Reading a nanobody interface with gamma-glutamylcyclotransferase

The surface this nanobody covers on a gamma-glutamylcyclotransferase from Methylococcaceae is part helix and part loop. The helices offer hydrophobic side chains flanked by basic ones, while the loops carry glutamates, aromatic rings and a proline-rich stretch. All structures and binding outcomes here come from prediction, with nothing measured in the lab.

Target sequence, possibly one domain of the protein: MPLNLNRLFVYGSLKRGTDHPMHKRMLRFCSFLEPARMQGYLYQLEGYPGAVQTGDDQWIQGELYRIEQAVGLFDLLDGYEECSKAFKPPHEYTREAIEVITESGQQLRAWVYLYNFSITGRQRIASGCY

Starting nanobody: QVQLVETGGGLVQAGGSLRLSCAASGNISGITRMGWYRQAPGKQRELVAAIFLNGFTLYADSVQGRFTISRDNAKNAVYLQMNSLTPEDTAVYFCNAKAKYYEPGIYVYLYWGQGTQVTVSS

Modelled complex:
């Protein structure tokens, strides 16, 4: 079955209710669908979270968005996550397509910004909820 | 190490303007963004504005259209022009820098200045 890559999964400051200005900015290019989760560990970094994908029975709680204008959205978010071509690789975050499970039980692929640096010594957020 | 020094705070009447400056020194080649946070008494520190290495800027909703962040690469400095100030803008303003270094290993650091007081009287 072909996967639809017009979805974005967010798990940190980009979620609803955080008052972070990037949430309002990204809504110019996407719209909220429903809560969702991905398999992974969530870590507390330098005042922001990072997700690491895993096959374990560990879950990160987040939100799924429909992408309305992909070019505008990724120009905005790749800049914010410092992973556009203007930033020296390797990047702290990478944009990856991964499987998520929606609150309604649907399994699909979504874009997510995964942490790409070492998590050695970082505190895990055991709840999976930032 | 990066050192950040803020200047330009002070007392100003409502409706007035101030310009904050933050000079960065030390191992500045790793800096990927600089910005300003503020903290009012009894409140959490909040983002005010940021400028990224690629020129992208970000503003808190409460300051959008009134505040402008800019960068002077020759002086390794960032500025916050604050116009149409109100008493709600009263806070300690902190300069902030995020830096990434790739040798000997990959590390990310957040650096903070000591803060400069801005007080807006009615």
């Amino acid at each position: 079955m072909p996967l639809n890559l017009n979805r974005l999964f967010v798990y940190g400051s980009l979620k609803r209710g955080t008052d972070h200005p990037m949430h309002k900015r990204m809504l110019r290019f996407c719209s909220f669908l429903e809560p969702a989760r991905m398999q992974g560990y969530l870590y507390q970094l330098e005042g922001y979270p990072g997700a690491v994908q895993t096959g374990d029975d560990q879950w990160i709680q987040g939100e799924l968005y429909r992408i309305e204008q992909a070019v505008g959205l990724f120009d905005l978010l790749d800049g914010y996550e410092e992973c556009s071509k203007a930033f020296k690789p390797p990047h702290e975050y990478t944009r990856e397509a991964i499987e998520v499970i929606t609150e309604s039980g649907q399994q699909l692929r979504a874009w997510v910004y995964l942490y790409n640096f070492s998590i050695t010594g970082r505190q895990r957020i055991a709840s999976g909820c930032y | 190490q990066v050192q950040l020094v803020e200047t330009g705070g002070g007392l100003v009447q409502a409706g007035g303007s101030l310009r904050l400056s933050c000079a960065a020194s030390g191992n500045i080649s790793g800096i990927t963004r600089m910005g300003w946070y503020r903290q009012a008494p009894g409140k959490q520190r909040e983002l005010v504005a940021a400028i990224f290495l690629n020129g992208f800027t970000l503003y808190a909703d409460s300051v959008q259209g009134r505040f402008t962040i800019s960068r002077d690469n020759a002086k390794n400095a960032v500025y916050l022009q604050m116009n149409s100030l109100t008493p709600e803008d009263t806070a300690v303003y902190f300069c902030n820098a995020k830096a990434k270094y790739y040798e000997p290993g990959i590390y990310v650091y957040l650096y903070w200045g000591q803060g400069t007081q801005v007080t807006v009287s009615s």

Numbering runs sequentially along each chain, without an antibody scheme. At the start, the binder's CDR2 spans the target's helical M22, R25, L76 and Y80 and reaches its loop residue F87. CDR1 and CDR3 meet target E82, and CDR3 continues across E92, K88, P90 and F117. Every mutation is in the binder, and each mutant is built on and compared with the incumbent, the best design so far.

1. What does I106P do in CDR3? Result: the mutant ranks worse, and the starting design stays. Proline touches target F117 just as isoleucine does, and binder V108 gains a contact with target E92. Proline also restricts the backbone, but the contacts themselves do not explain the decline.

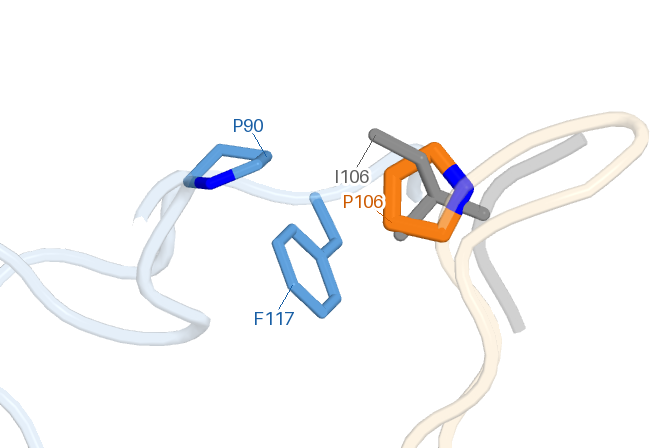
I106P near target P90 and F117, with the old side chain gray, the new one orange and target residues blue. Each close-up shows one of several predicted models, with close polar atoms joined by dashes; the discussion ignores those that don't recur across predictions.

2. How does L58I+L110Y fare, changing CDR2 and CDR3 together? Result: it is a far poorer predicted binder and is dropped. In the incumbent, L58 rests against target P21, M22 and Y80, and L110 against target E46. The mutant cannot be placed reliably on the target. Either the shifted branch at 58 or the extra bulk at 110 could be responsible.

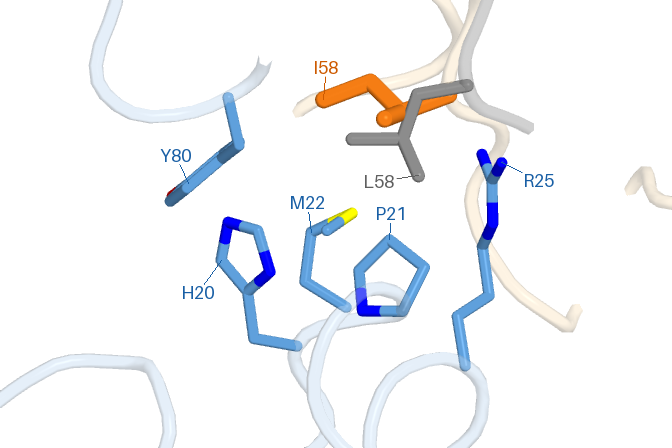
L58I with target H20, P21, M22, R25 and Y80.

3. What happens with N54D in CDR2 and K98T+K100N in CDR3? Result: the mutant scores far below the incumbent and is discarded. Both lysines form salt bridges with target E82 and E92, while N54 lies against target F87. No trustworthy complex emerges. Removing positive charge and adding negative charge plausibly suits this acidic patch badly, though no single mutation can be blamed.

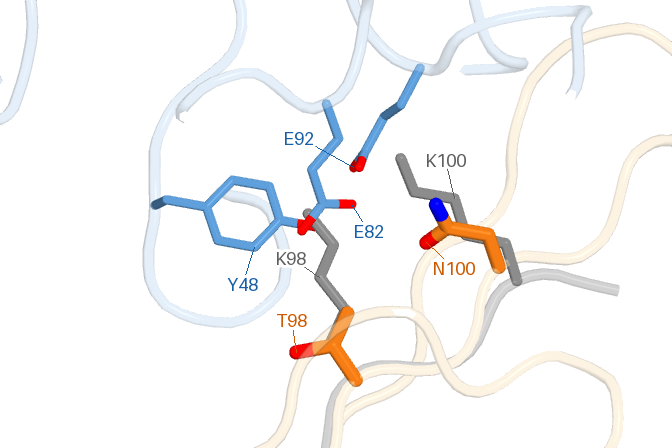
K98T+K100N laid onto the earlier design's pose, beside target Y48, E82 and E92.

4. What about L53I+F56L in CDR2, together with I106P? Result: this mutant ranks better and becomes the incumbent. Positions 53 and 106 keep their target partners, F87 and F117. At 56, phenylalanine's contacts with target M22, R25 and L76 give way to a leucine against target Y80, and binder R33 loses its salt bridge to target E82. Since I106P alone ranks worse, the gain probably comes from CDR2 or from the combination.

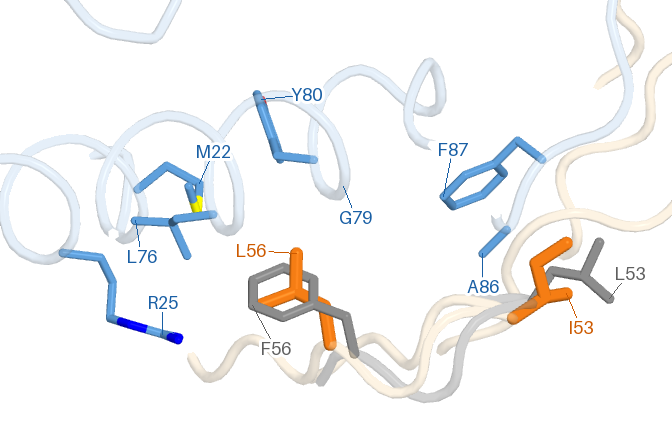
L53I+F56L among target M22, R25, L76, Y80 and F87.

5. Where does I53T+Y102M+L110E lead, with one change in CDR2 and two in CDR3? Result: it is expected to reduce affinity sharply and is not kept. With no dependable pose, only the old contacts offer clues. I53 touches target F87, Y102 lies along target K88 and P90 and hydrogen-bonds to their backbone, and L110 meets target E46. Methionine lacks tyrosine's ring and hydroxyl, and E110 may put like charges together.

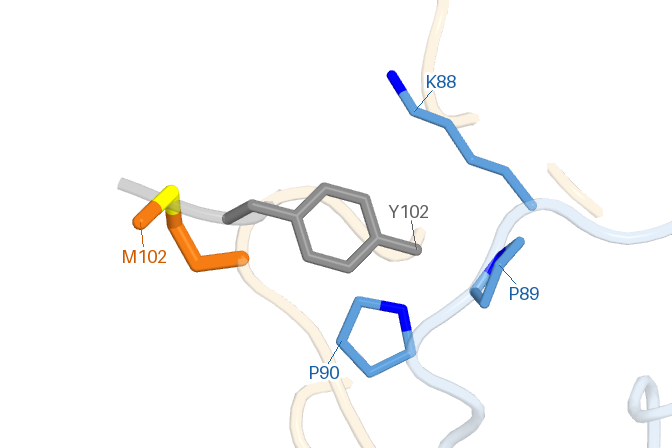
Y102M laid onto the earlier design's pose, next to target K88, P89 and P90.

6. How do T32R in CDR1 and T57Y in CDR2 work as a pair? Result: the mutant ranks far worse, so the incumbent holds. T32 hydrogen-bonds to target E82 and touches F87, while the backbone of T57 bonds to target R25. The binding arrangement becomes uncertain. Both replacements are much larger than threonine, so crowding is possible, even with a glutamate nearby to attract the arginine.

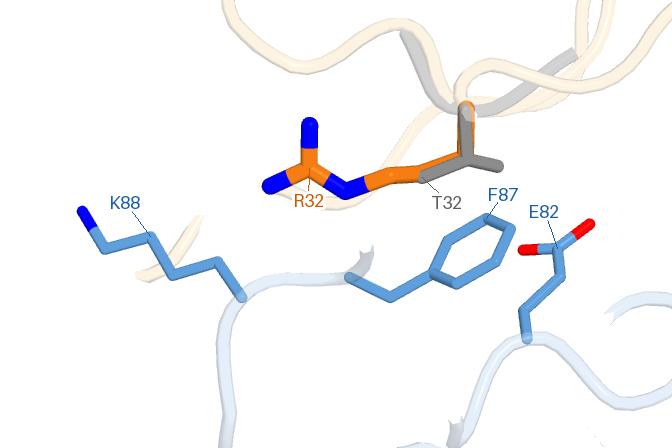
T32R laid onto the earlier design's pose, near target E82, F87 and K88.

7. What is the effect of L56D in CDR2? Result: a far poorer predicted binder, which is set aside. Leucine sits against target Y80, whereas the aspartate mutant has no reliable placement. Target R25 is close, but a charged carboxylate is probably costly beside the largely hydrophobic L76 and Y80.

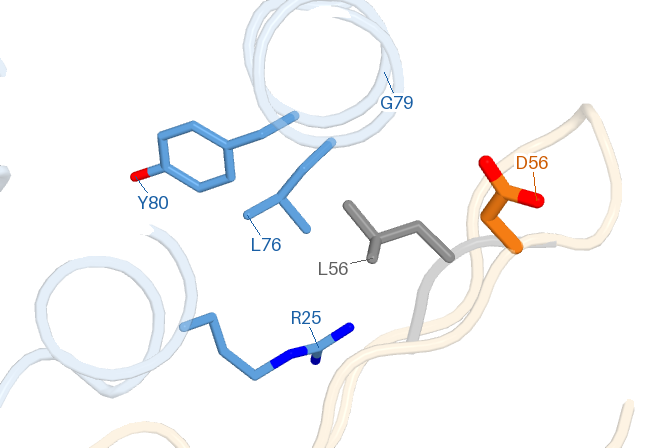
L56D with target R25, L76, G79 and Y80.

8. What comes of E103D+P106V+V108A, all in CDR3? Result: it scores far below the incumbent and goes no further. Neither residue at 103 makes steady contact. V106 keeps target F117 and adds P90 and a backbone hydrogen bond with S118. A108 keeps target E92 and F117, and its backbone bonds to target R122. Meanwhile, binder Y102 loses its bond to target K88, and binder F52 parts from target F87. Those losses may matter, but the new contacts evidently do not ensure a better prediction.

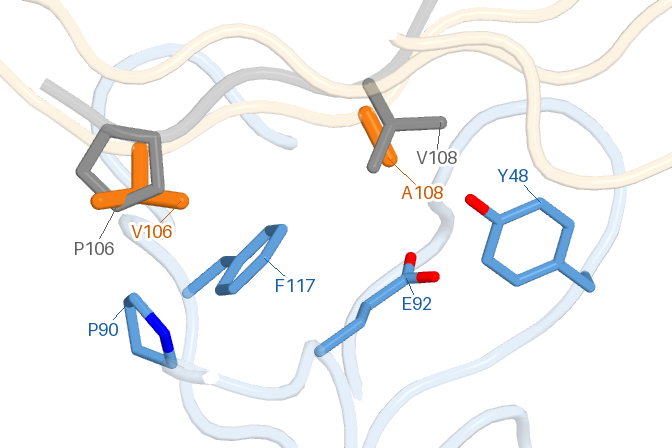
P106V+V108A with target Y48, P90, E92 and F117.

9. How does L56Y fare in CDR2? Result: it ranks far worse, and leucine stays. Tyrosine hydrogen-bonds to target R25 and touches L76, but gives up leucine's contact with target Y80. Binder L58 also picks up target P21. A compact, nonpolar fit against Y80 seems to be worth more than the added hydrogen bond.

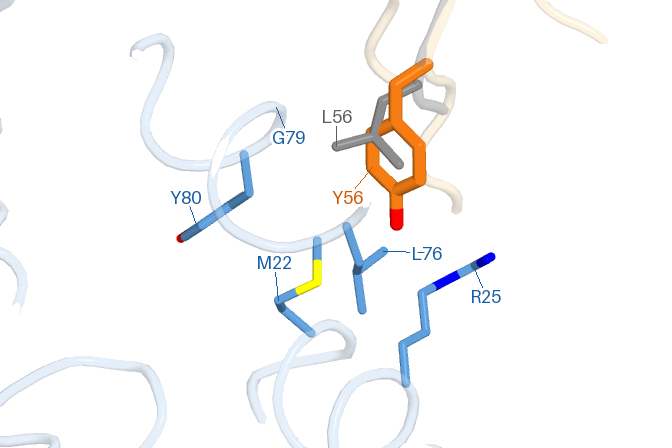
L56Y among target M22, R25, L76, G79 and Y80.

10. What does Y109R do in CDR3? Result: it is expected to enhance affinity greatly, and the mutant takes over as incumbent. Neither side chain touches the target consistently, but the loop's contacts rearrange. Binder K100 trades its salt bridge with target E82 for hydrogen bonds to the backbone of K88 and P90 and a contact with F117. Binder Y102 loses its bond to target P90. The benefit appears indirect, perhaps through loop shape or overall charge.

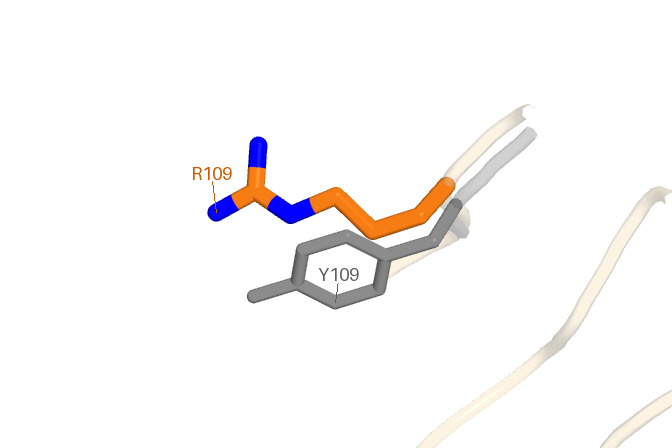
Y109R, with no target residue close enough to be drawn.

11. What follows from T57I in CDR2 plus K100V in CDR3? Result: the mutant is a better predicted binder, and both mutations are carried forward. Position 57 keeps its backbone bond to target R25, which needs no particular side chain. V100 retains target F117 but drops lysine's hydrogen bonds. Binder Y102 now regains its bond to target P90 and touches P89. The smaller valine may let that tyrosine settle in, although the two mutations are not tested separately.

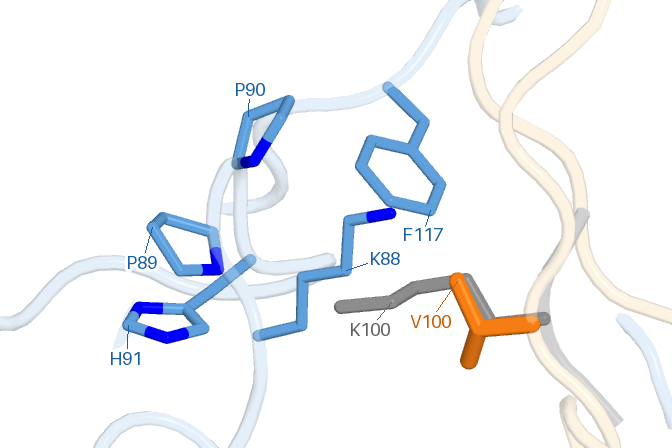
K100V beside target K88, P89, P90, H91 and F117.

12. How does P106F compare in CDR3? Result: it scores below the incumbent, so proline remains. Both residues touch target P90 and F117, but binder Y102 loses its P89 contact and its bond to the P90 backbone. A bulkier, less constrained residue may disturb the tyrosine's seating.

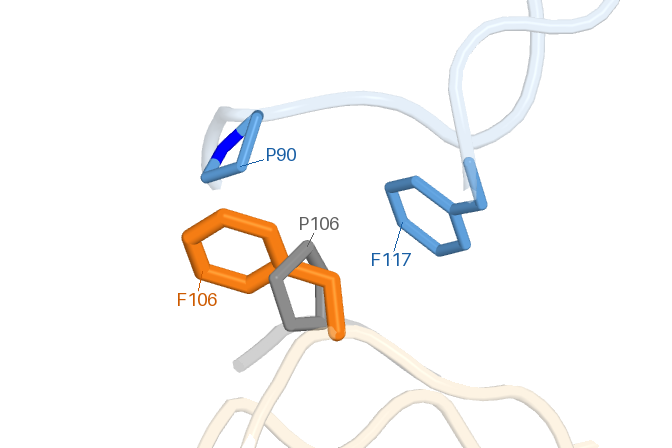
P106F with target P90 and F117.

13. What about L58Y+Y59P in CDR2 with V108P in CDR3? Result: the mutant ranks far worse and is rejected. Y58 adds target R25 to M22 and Y80, P108 adds target E46 to E92 and F117, and position 59 still only grazes target P21. However, the binder shifts on the target, and L56 loses target Y80. The larger ring or either proline could cause the displacement.

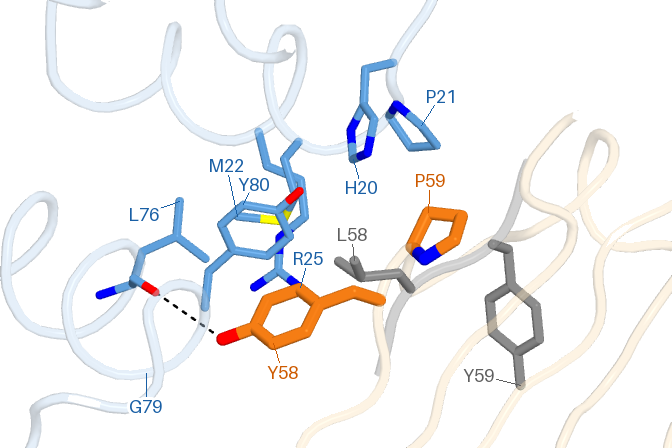
L58Y+Y59P near target P21, M22, R25, L76 and Y80.

14. What happens when L56Y in CDR2 joins Y102F in CDR3? Result: a far poorer predicted binder, leaving the incumbent in place. Y56 again abandons target Y80, touching M22 and L76 and bonding to R25. F102 stays against target K88 and P90 but loses P89 and the hydrogen bonds. Because L56Y alone causes a large decline in mutant 9, the cost of removing the hydroxyl at 102 remains unknown.

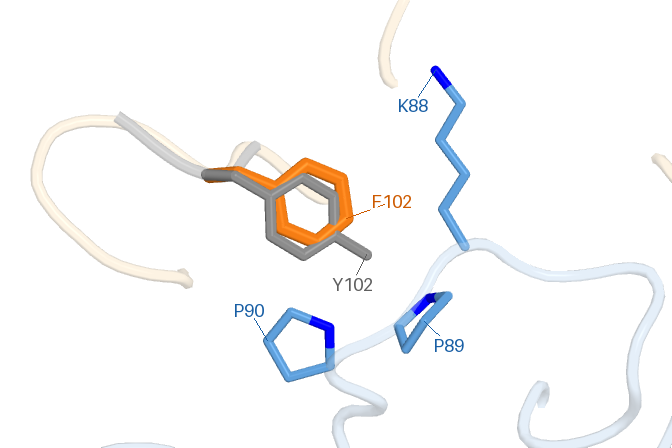
Y102F beside target K88, P89 and P90.

15. What is the effect of N54V in CDR2? Result: it is expected to reduce affinity and is not adopted. Valine keeps asparagine's contact with target F87 and adds A86, but the salt bridge between binder R33 and target E82 disappears. That loss may contribute, though mutant 4 improves despite it. Asparagine may also suit the loop's backbone better.

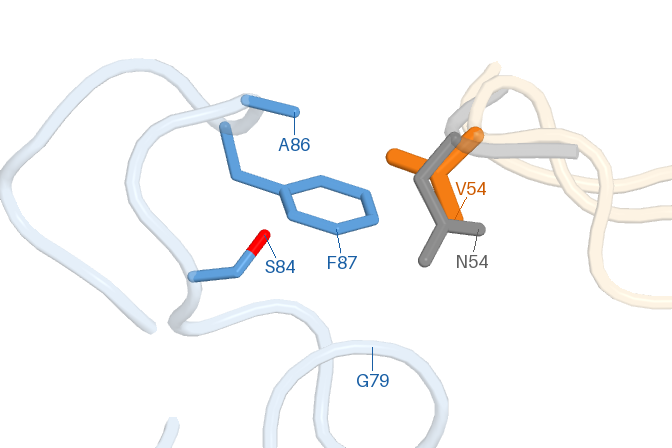
N54V with target G79, S84, A86 and F87.

16. How does L56F fare, restoring the original CDR2 residue? Result: it ranks worse, and leucine is retained. Phenylalanine keeps target Y80 and adds M22, R25 and L76, so lost contacts cannot explain the outcome. The ring may simply fit less comfortably. This single reversal supports F56L as a contributor in mutant 4.

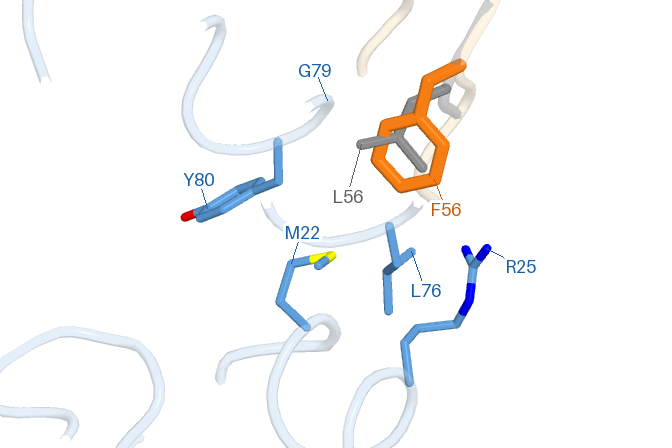
L56F among target M22, R25, L76, G79 and Y80.

The best design overall is mutant 11, carrying L53I+F56L+T57I+K100V+I106P+Y109R. It ranks far better than the start, and its interface is predicted with confidence.

Final nanobody: QVQLVETGGGLVQAGGSLRLSCAASGNISGITRMGWYRQAPGKQRELVAAIFINGLILYADSVQGRFTISRDNAKNAVYLQMNSLTPEDTAVYFCNAKAVYYEPGPYVRLYWGQGTQVTVSS

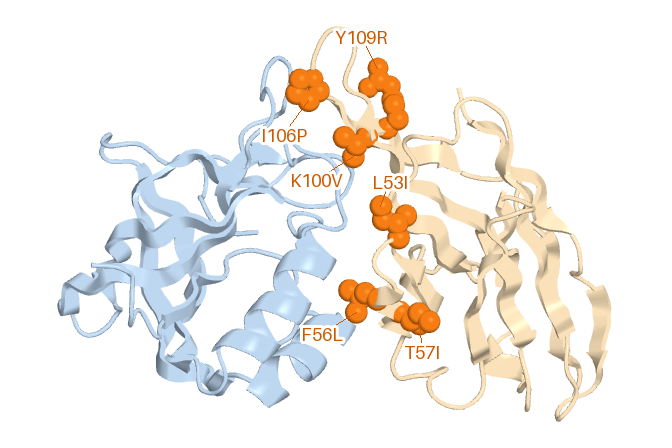
The whole final complex, with the target pale blue, the binder pale orange and side chains that differ from the start as orange spheres.

What does this target want from a binder? On the helical side, the predictions favor moderate hydrophobic bulk. Binder F52, L56 and L58 gather around target Y80, and the backbone at 57 bonds to target R25. The clearest preference is at 56, where leucine beats phenylalanine and far outperforms tyrosine and aspartate. Binder I53 and N54 cover target F87, with asparagine preferred to valine at 54.

At the acidic patch, the favored design offers a small hydrogen-bonding T32 and a basic R33 to target E82, and K98 to both E82 and E92, though none is tested alone. Along the loops, Y102 supplies a ring and hydrogen bonds to target K88 through P90, while compact V100, P106 and V108 surround target F117. Arginine is strongly favored over tyrosine at 109 despite making no steady contact.

The predictions argue against charge or aromatic bulk at 56, against phenylalanine at 106 and, more tentatively, against stripping positive charge from the glutamate patch. Above all, they discourage adding contacts at the cost of unseating binder L56 or Y102.